Reading a minibinder's interface with an archaeal Rossmann fold protein

The target, a Rossmann fold nucleotide-binding protein from Archaea: MVKKRQILVIGHNTNGCTPEHEKIAYDVGMEIAKSNSVLICGGLGGVMTAAAHGASDGGGLTIGIIPQNDPSMANEFCDIVIPTGMGLARDFLNALSADGVIIIGGGSGTLSETAAAYMYKKPMVAIRNLGGPVVPFIDGFIDQRENVKIIGVDTAQEAVKKILELITA

The starting binder: SYKDLKLEPKYNNNQAFAKFVLAAVEYEQSDDKDDKKALFEFMEKAAARIDPEKSPDQAQRARDFLAQ

Computed backbone of the complex, before any changes:
């Protein structure tokens, strides 16, 4: 039996998340589910909720890896909730669990997950023009090691198509 | 390797925080005591570059990691 691909979606929590972020995240989640892939997210609000919602509507499996000890803190669209009680190390766990990462805007937590994924050499794509601290690294590298290029894309459909190509390559 | 990590004086808070996280991941992966010591020292320097007034969340995340 072939293991399903695990795609991590990262981005804004509730604060900083706009309707544009939510729509793109929902569409990404839907496309992940339609590709027979598992959605992984941080299990909280904003982009995480919207992506899990889209994947759920697409009939996909959703996993929330949350920083709290209490699994009830996860959004309602996570089928499987993994409470961690971890600080920054939870961001490392999220990145490590992924076969590939899709970045939708975000803040400091998104930057930490992105940097961790970079160190773990995970394929990454980012939706352009959504702001946040990852923007300077889109279509480039975080440091001189050039572990992995963060590929910029413009749409949810492009993001999922591209990440699946990078995972398979 | 961590030897390619650089902390240039002109780095903004986001760049310093990104470098902190790169070092933190390598620290967690390493079994070499000398490498872990060097990585921890790099993390301390990177955290010191984060302005807690402009980026309080990044500063707190770095401090909490270093304290454990």
């Amino acid at each position: 039996m072939v293991k399903k691909r695990q795609i991590l979606v990262i981005g804004h929590n509730t604060n900083g998340c706009t309707p544009e972020h939510e729509k793109i995240a929902y569409d990404v989640g839907m496309e992940i589910a339609k590709s027979n892939s598992v959605l992984i997210c941080g299990g909280l609000g904003g982009v995480m909720t919207a992506a899990a919602h889209g994947a759920s509507d697409g009939g996909g499996l959703t996993i929330g890896i949350i920083p709290q000890n209490d699994p009830s803190m996860a959004n309602e669209f996570c089928d499987i909730v993994i409470p961690t009680g971890m600080g920054l190390a939870r961001d490392f766990l999220n990145a490590l669990s992924a076969d590939g990462v899709i970045i939708i805007g975000g803040g400091s937590g998104t930057l930490s997950e992105t940097a961790a994924a970079y160190m773990y050499k995970k394929p990454m794509v980012a939706i352009r023009n959504l702001g946040g601290p990852v923007v300077p690294f889109i279509d480039g590298f975080i440091d001189q090691r050039e572990n992995v290029k963060i590929i910029g894309v413009d749409t949810a459909q492009e993001a999922v198509k591209k990440i699946l190509e990078l995972i398979t390559a | 390797s961590y030897k390619d990590l650089k902390l240039e004086p002109k780095y903004n808070n986001n760049q310093a925080f990104a470098k902190f996280v790169l070092a933190a991941v390598e620290y967690e992966q390493s079994d070499d005591k000398d490498d872990k010591k060097a990585l921890f020292e790099f993390m301390e320097k990177a955290a010191a570059r984060i302005d807690p007034e402009k980026s309080p969340d990044q500063a707190q995340r770095a401090r909490d990691f270093l304290a454990q």

The target's site is mostly helical. It offers nonpolar side chains such as Leu88, Phe92, Leu111, Ala115 and Met119, the small polar Ser108 and Ser112, and the charged Arg90 and Asp91, beside a loop running from Ile142 to Arg145. The binder meets it chiefly with its first and third helices. All structures and effects here are computed predictions, not measurements.

Each candidate is made from the incumbent, the best design so far, and compared with it. Residues numbered up to 68 are the binder's, and higher numbers are the target's.

Problem. Leu22, in the first helix, lies against the target's Ala115, Met119, Ile142 and Asp143. Leu22 to Phe: keep or toss, for predicted binding?

Solution. Either. Predicted binding hardly changes, and the incumbent stays. The ring adds Tyr118, while Lys19 trades a hydrogen bond to the Ile142 backbone for a salt bridge with Asp143. Gains and losses may cancel.

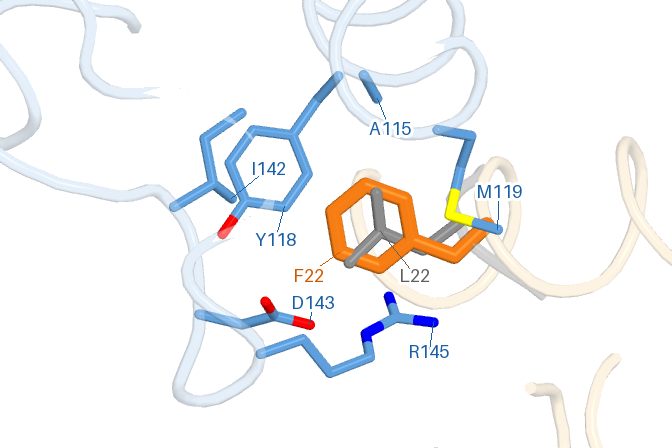
Leu22 to Phe, with the old side chain gray, the new one orange, and target residues including Tyr118 and Met119 blue. Throughout, dashed lines are the polar contacts of just the one model drawn; only those that persist from model to model count as bonds in the text.

Problem. Asp4, in a loop, touches Arg145, and Glu26 forms a salt bridge with that arginine. What would you expect Asp4 to Glu with Glu26 to Met to do to binding?

Solution. Probably weaken it. Glu4 pairs with Arg145 and makes a backbone hydrogen bond to Gln144, and Met26 meets Met119. These apparently fail to repay the lost Glu26 bridge and the loss of Lys19's and Leu22's contacts with Ile142.

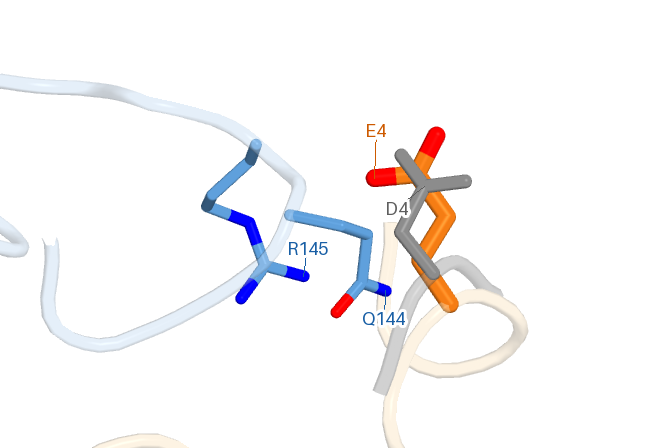
Asp4 to Glu, beside the target's Gln144 and Arg145.

Problem. Leu22 still sits among Ala115, Met119, Ile142 and Asp143. If Leu22 to Met went in, would the modelled complex be more or less stable?

Solution. More stable, making this the incumbent. Met22 reaches Tyr118 and keeps Met119 and Ile142, while Lys19 pairs with Asp143. Phenylalanine made similar contacts without benefit, so the flexible, unbranched chain may simply fit better.

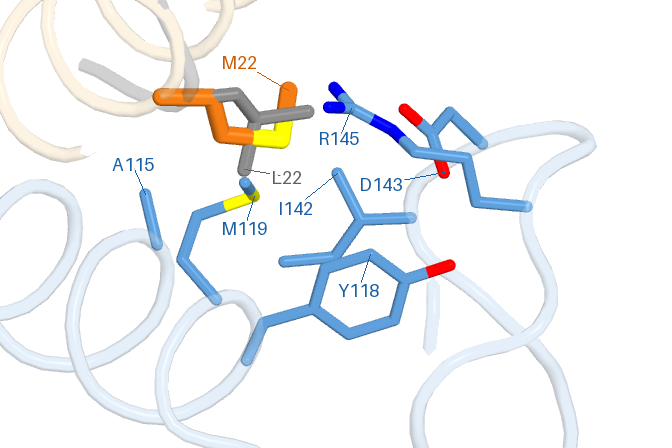
Leu22 to Met, near the target's Tyr118, Met119 and Ile142.

Problem. Phe20, in the first helix, rests on Leu88. Phe20 to Met: keep or toss?

Solution. Toss; predicted binding worsens. Met20 finds no lasting partner, and Val21 also loses Leu88. The broad ring probably covers that leucine in a way a slender chain cannot.

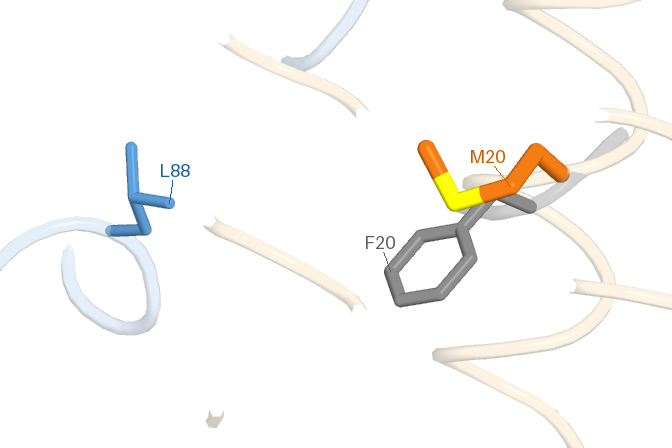
Phe20 to Met, beside the target's Leu88.

Problem. Asp4 now only grazes Gln144 and Arg145, while Gln58, in the third helix, touches Ser108. What should Asp4 to Tyr with Gln58 to Ala do to binding?

Solution. Probably strengthen it, and both mutations join the incumbent. Tyr4 lies against Arg145, whereas Ala58 nearly lets go of Ser108. Aromatic rings pair well with arginine's flat, charged end, though either mutation could be responsible.

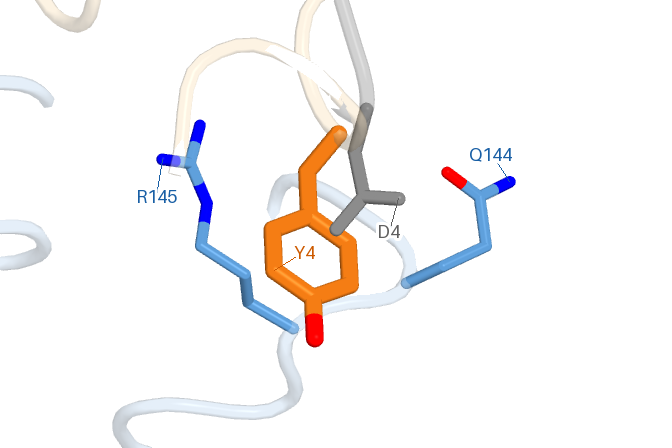
Asp4 to Tyr, with the target's Gln144 and Arg145.

Problem. Gln15 and Ala47 have no regular target partners, and Arg61, in the third helix, forms a salt bridge with Asp91. With Gln15 to Met, Ala47 to Leu and Arg61 to Asp, is the modelled complex more or less stable?

Solution. Less stable. Met15 finds Phe137 and Leu47 touches nothing on the target. Asp61 only brushes Leu88, and replacing Asp91's positive partner with another acid is the likeliest cost.

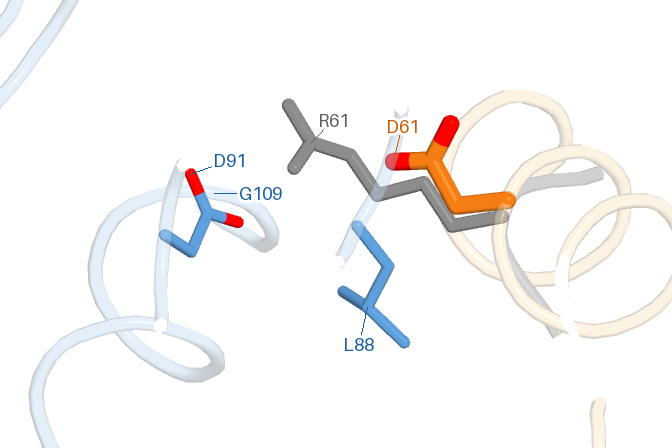
Arg61 to Asp, near the target's Leu88 and Asp91.

Problem. Lys19 skims Asp143, Glu26 touches Met119 and pairs with Arg145, and Arg61 pairs with Asp91. Lys19 to Arg, Glu26 to Asn and Arg61 to Lys: keep or toss?

Solution. Toss; predicted binding is far worse. Arg19 hardly reaches Ile142, and the short, neutral Asn26 loses the salt bridge. Lys61 still pairs with Asp91 but sits near the positive Arg90. Weaker charge pairing overall may be to blame.

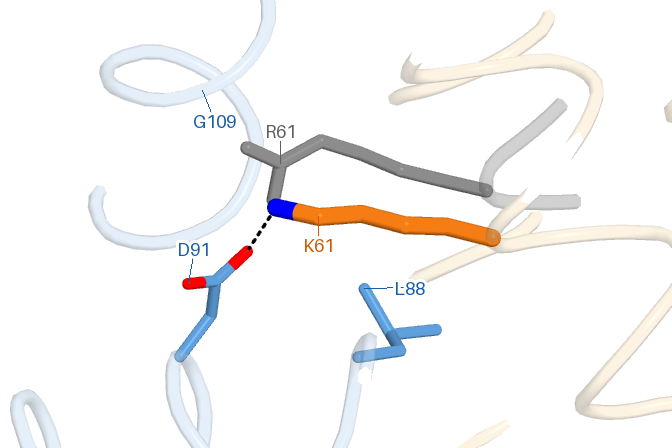
Arg61 to Lys, near the target's Leu88 and Asp91.

Problem. Tyr4 leans on Arg145, its loop neighbor Leu5 has no firm partner, and Phe17, in the first helix, covers Ser108 and Ser112. What would you expect from Tyr4 to Ala, Leu5 to Ile and Phe17 to Leu?

Solution. Probably much weaker binding. Ala4 and Ile5 make only glancing contacts around Ile142 and Asp143, and Leu17 keeps just Ser112. Removing both rings plausibly leaves too little surface against the target.

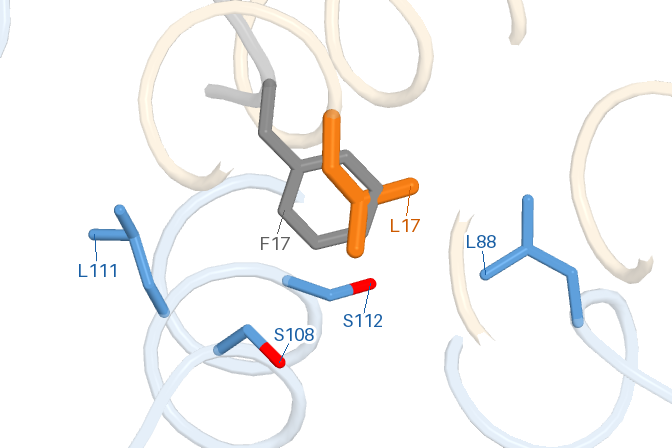
Phe17 to Leu, near the target's Ser108, Leu111 and Ser112.

Problem. Ala18 touches Leu111, while Gln15 and Ala62 make no lasting target contact. Would Gln15 to Met, Ala18 to Val and Ala62 to Ser make the modelled complex more or less stable?

Solution. More stable, and all three enter the incumbent. Met15 settles on Phe137, Val18 brings more bulk to Leu111, and Ser62 stays clear of the target. Extra nonpolar burial is a reasonable explanation, although no mutation is isolated.

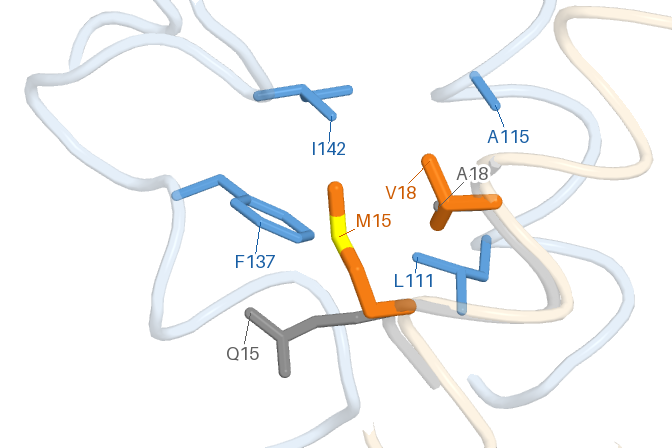
Ala18 to Val and Gln15 to Met, with the target's Leu111 and Phe137.

Problem. Phe17 covers Ser108 and Ser112, and Arg61 pairs with Asp91 close to Arg90. Phe17 to Leu with Arg61 to Thr: keep or toss?

Solution. Toss; predicted binding falls sharply. Leu17 retains both serines, but Thr61 meets only Leu88. The salt bridge to Asp91 disappears, as does Lys19's to Asp143, which probably matters alongside the missing ring.

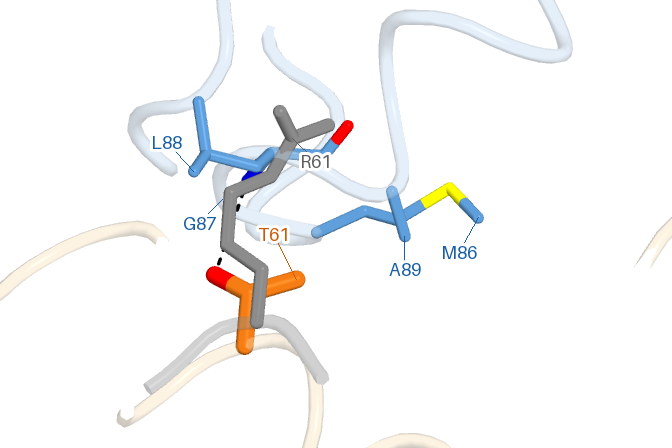
Arg61 to Thr near the target's Gly87 and Leu88, with the old binder overlaid on the new pose.

Problem. Tyr4 touches Gln144 and Arg145, Met22 nestles among Tyr118, Met119, Ile142 and Asp143, and Asp57 grazes Ser108. What should Tyr4 to Ala, Met22 to Phe and Asp57 to His do to binding?

Solution. Probably weaken it. Ala4 loses Arg145, Phe22 exchanges Asp143 for Ala115, and His57 remains marginal. Phenylalanine earlier only matched the leucine that methionine beat, so position 22 may share the blame with position 4.

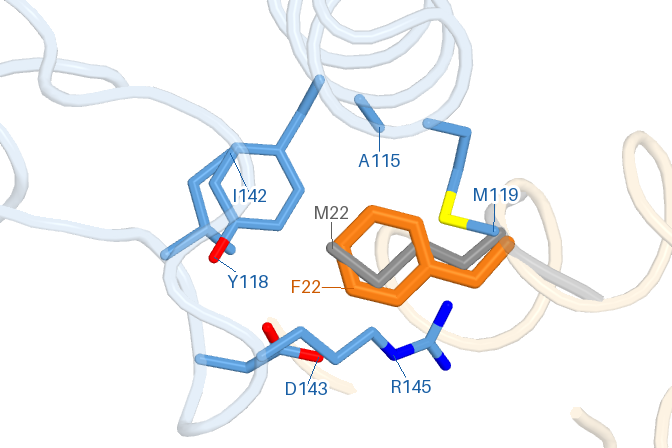
Met22 to Phe, near the target's Ala115, Tyr118 and Met119.

Problem. Tyr2, in the opening loop, makes no consistent target contact. With Tyr2 to Ile, is the modelled complex more or less stable?

Solution. About equally stable, so the incumbent stands. Ile2 is just as detached, presumably leaving the interface undisturbed.

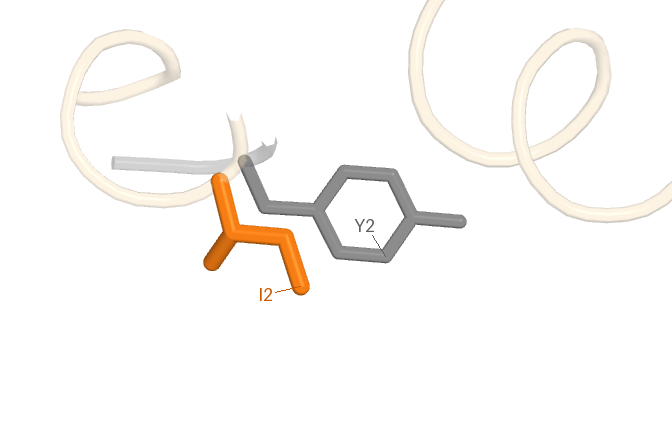
Tyr2 to Ile, with no target residue near enough to draw.

Problem. Asn14 touches Leu111, Met22 lies by Tyr118 and Met119, and Arg61 pairs with Asp91. Asn14 to Asp, Met22 to Leu and Arg61 to Asp: keep or toss?

Solution. Toss; predicted binding is much poorer. Asp14 adds Pro133, but Leu22 loses Tyr118, and the salt bridges to Asp91 and Asp143 vanish. Undoing the helpful methionine and reversing the charge at 61 probably compound each other.

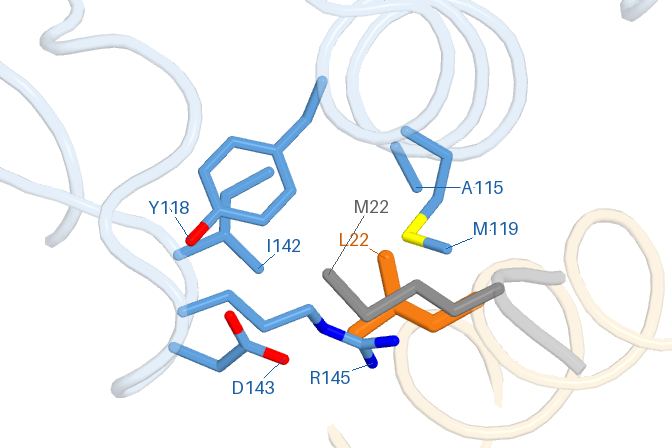
Met22 to Leu, near the target's Tyr118, Met119 and Ile142.

Problem. Phe20 rests on Leu88, and Phe65, in the third helix, on Leu88 and Phe92. What would you expect Phe20 to Ala with Phe65 to Tyr to do to binding?

Solution. Probably weaken it greatly. The prediction no longer places the binder reliably, so new contacts cannot be read. Alanine removes a ring that methionine could not replace, and tyrosine's hydroxyl may suit this oily patch poorly.

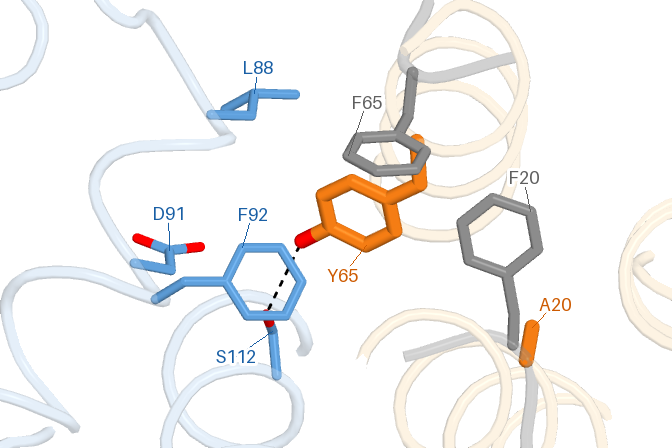
Phe65 to Tyr and Phe20 to Ala, with the target's Leu88 and Phe92.

Problem. Asp32 sits in a loop with no regular target partner. Would Asp32 to Ser make the modelled complex more or less stable?

Solution. About equally stable, and it is not adopted. Ser32 also stays off the target, so the charge here seems unimportant.

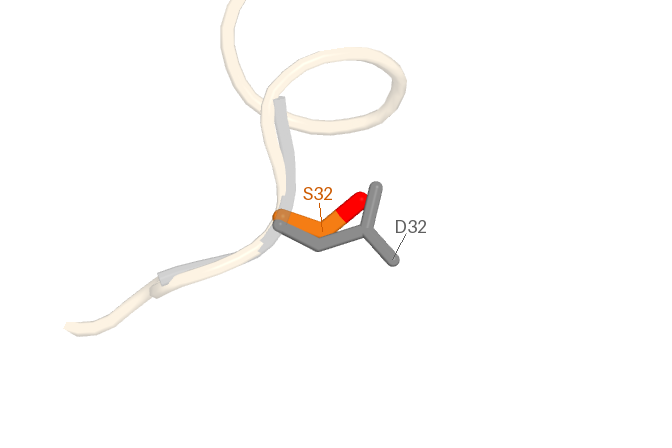
Asp32 to Ser, with no target residue within drawing range.

Problem. Glu28, in the first helix, lies against Phe92. Glu28 to Gln: keep or toss?

Solution. Either. Predicted binding is essentially unchanged, and the incumbent keeps Glu28. Gln28 touches the same ring, suggesting that this contact depends on shape more than charge.

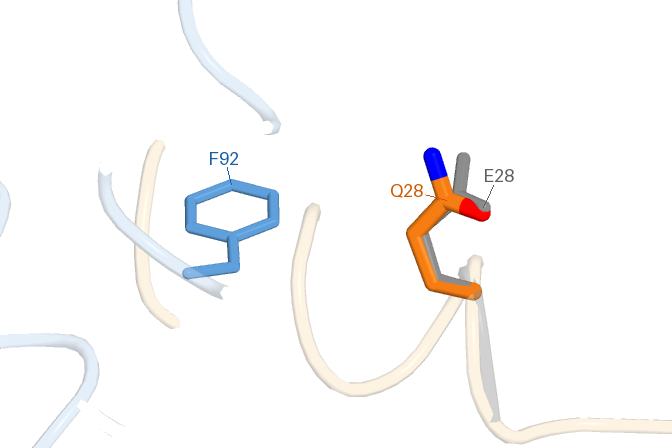
Glu28 to Gln, beside the target's Phe92.

Problem. Asn14 and Val18 both touch Leu111, and Met22 lies among Tyr118, Met119, Ile142 and Asp143. What should Asn14 to Ser, Val18 to Phe and Met22 to Arg do to binding?

Solution. Probably weaken it severely, and no trustworthy arrangement emerges. Phe18 may crowd Leu111, and Arg22 would put a charge in largely nonpolar surroundings, but both explanations are conjecture.

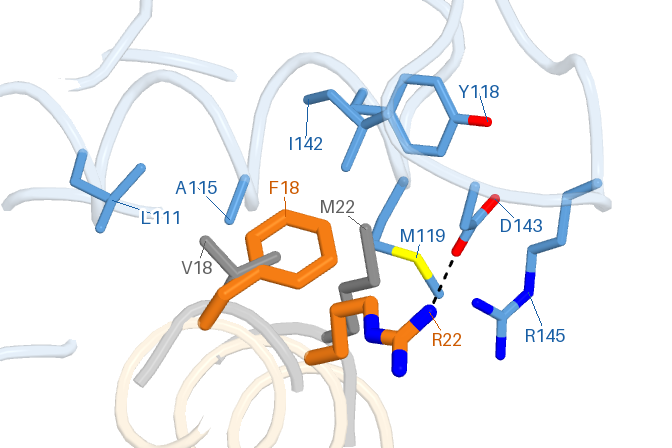
Met22 to Arg and Val18 to Phe, with the target's Leu111, Tyr118 and Met119.

Problem. Val21 fits against Phe92, Ser112 and Ala115, and Phe65 against Leu88 and Phe92. With Val21 to Ala and Phe65 to Leu, is the modelled complex more or less stable?

Solution. Far less stable, with the binder's placement left uncertain. Both mutations shrink side chains facing Phe92, which may hollow out the middle of the interface.

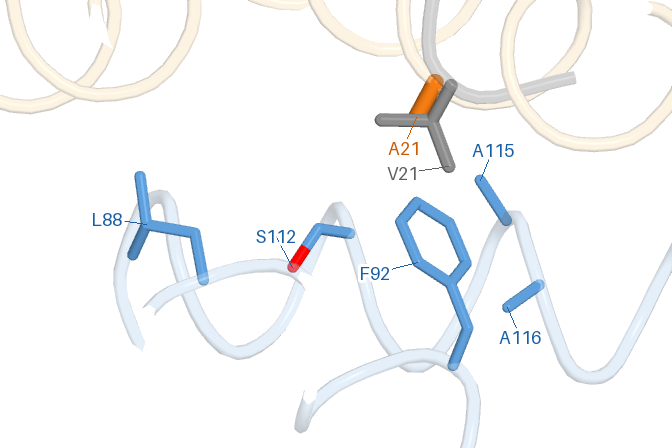
Val21 to Ala, near the target's Phe92, Ser112 and Ala115.

Problem. Phe17 covers Ser108 and Ser112, and Lys19 pairs with Asp143 near Arg145. Phe17 to Ile with Lys19 to Asp: keep or toss?

Solution. Toss; predicted binding drops steeply. Ile17 trades Ser108 for Leu111, Asp19 disengages, and Tyr4 leaves Gln144 and Arg145. An acid facing Asp143 may unsettle this edge, adding to the loss of the ring.

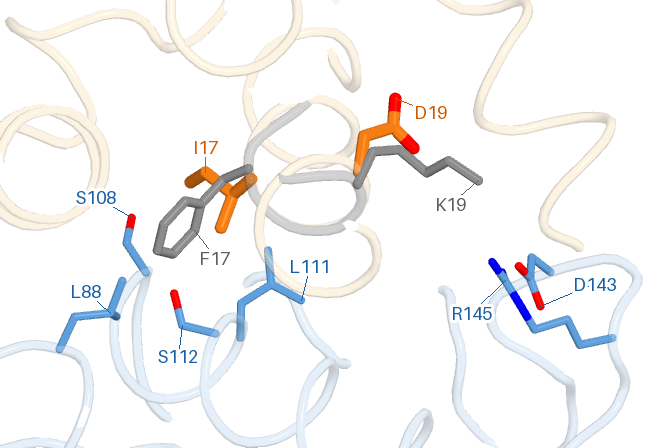
Phe17 to Ile and Lys19 to Asp, with the target's Ser108, Ser112 and Asp143.

The best design is the last incumbent: SYKYLKLEPKYNNNMAFVKFVMAAVEYEQSDDKDDKKALFEFMEKAAARIDPEKSPDAAQRSRDFLAQ

It carries Asp4 to Tyr, Gln15 to Met, Ala18 to Val, Leu22 to Met, Gln58 to Ala and Ala62 to Ser. It is predicted to bind far better than the start, with a confidently modelled interface.

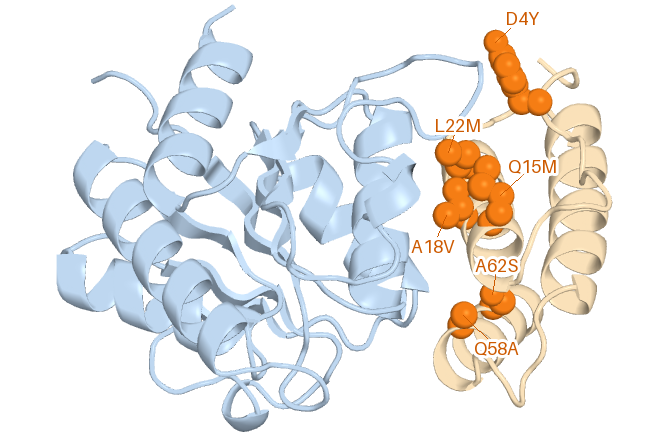
The final complex, with the target pale blue, the binder pale orange and the side chains changed from the start as orange spheres.

The predictions favor a largely nonpolar binder face: Phe20 and Phe65 over the target's Leu88, Val21 and Val25 against Phe92, Phe17 over Ser108 and Ser112, and flexible Met22 beside Tyr118 and Met119. They also favor Met15 at Phe137, a modestly sized Val18 at Leu111 and aromatic Tyr4 at Arg145. Around that face, they favor complementary charges: Arg61 for Asp91, Lys19 for Asp143 and Glu26 for Arg145. Only Phe20 and Met22 are supported by single mutations; the rest is inferred from combinations and contacts.

The models argue against shrinking the rings or Val21, crowding position 18, charging position 22, and setting acids opposite the target's aspartates. Positions 2, 28 and 32 appear tolerant of the changes tried.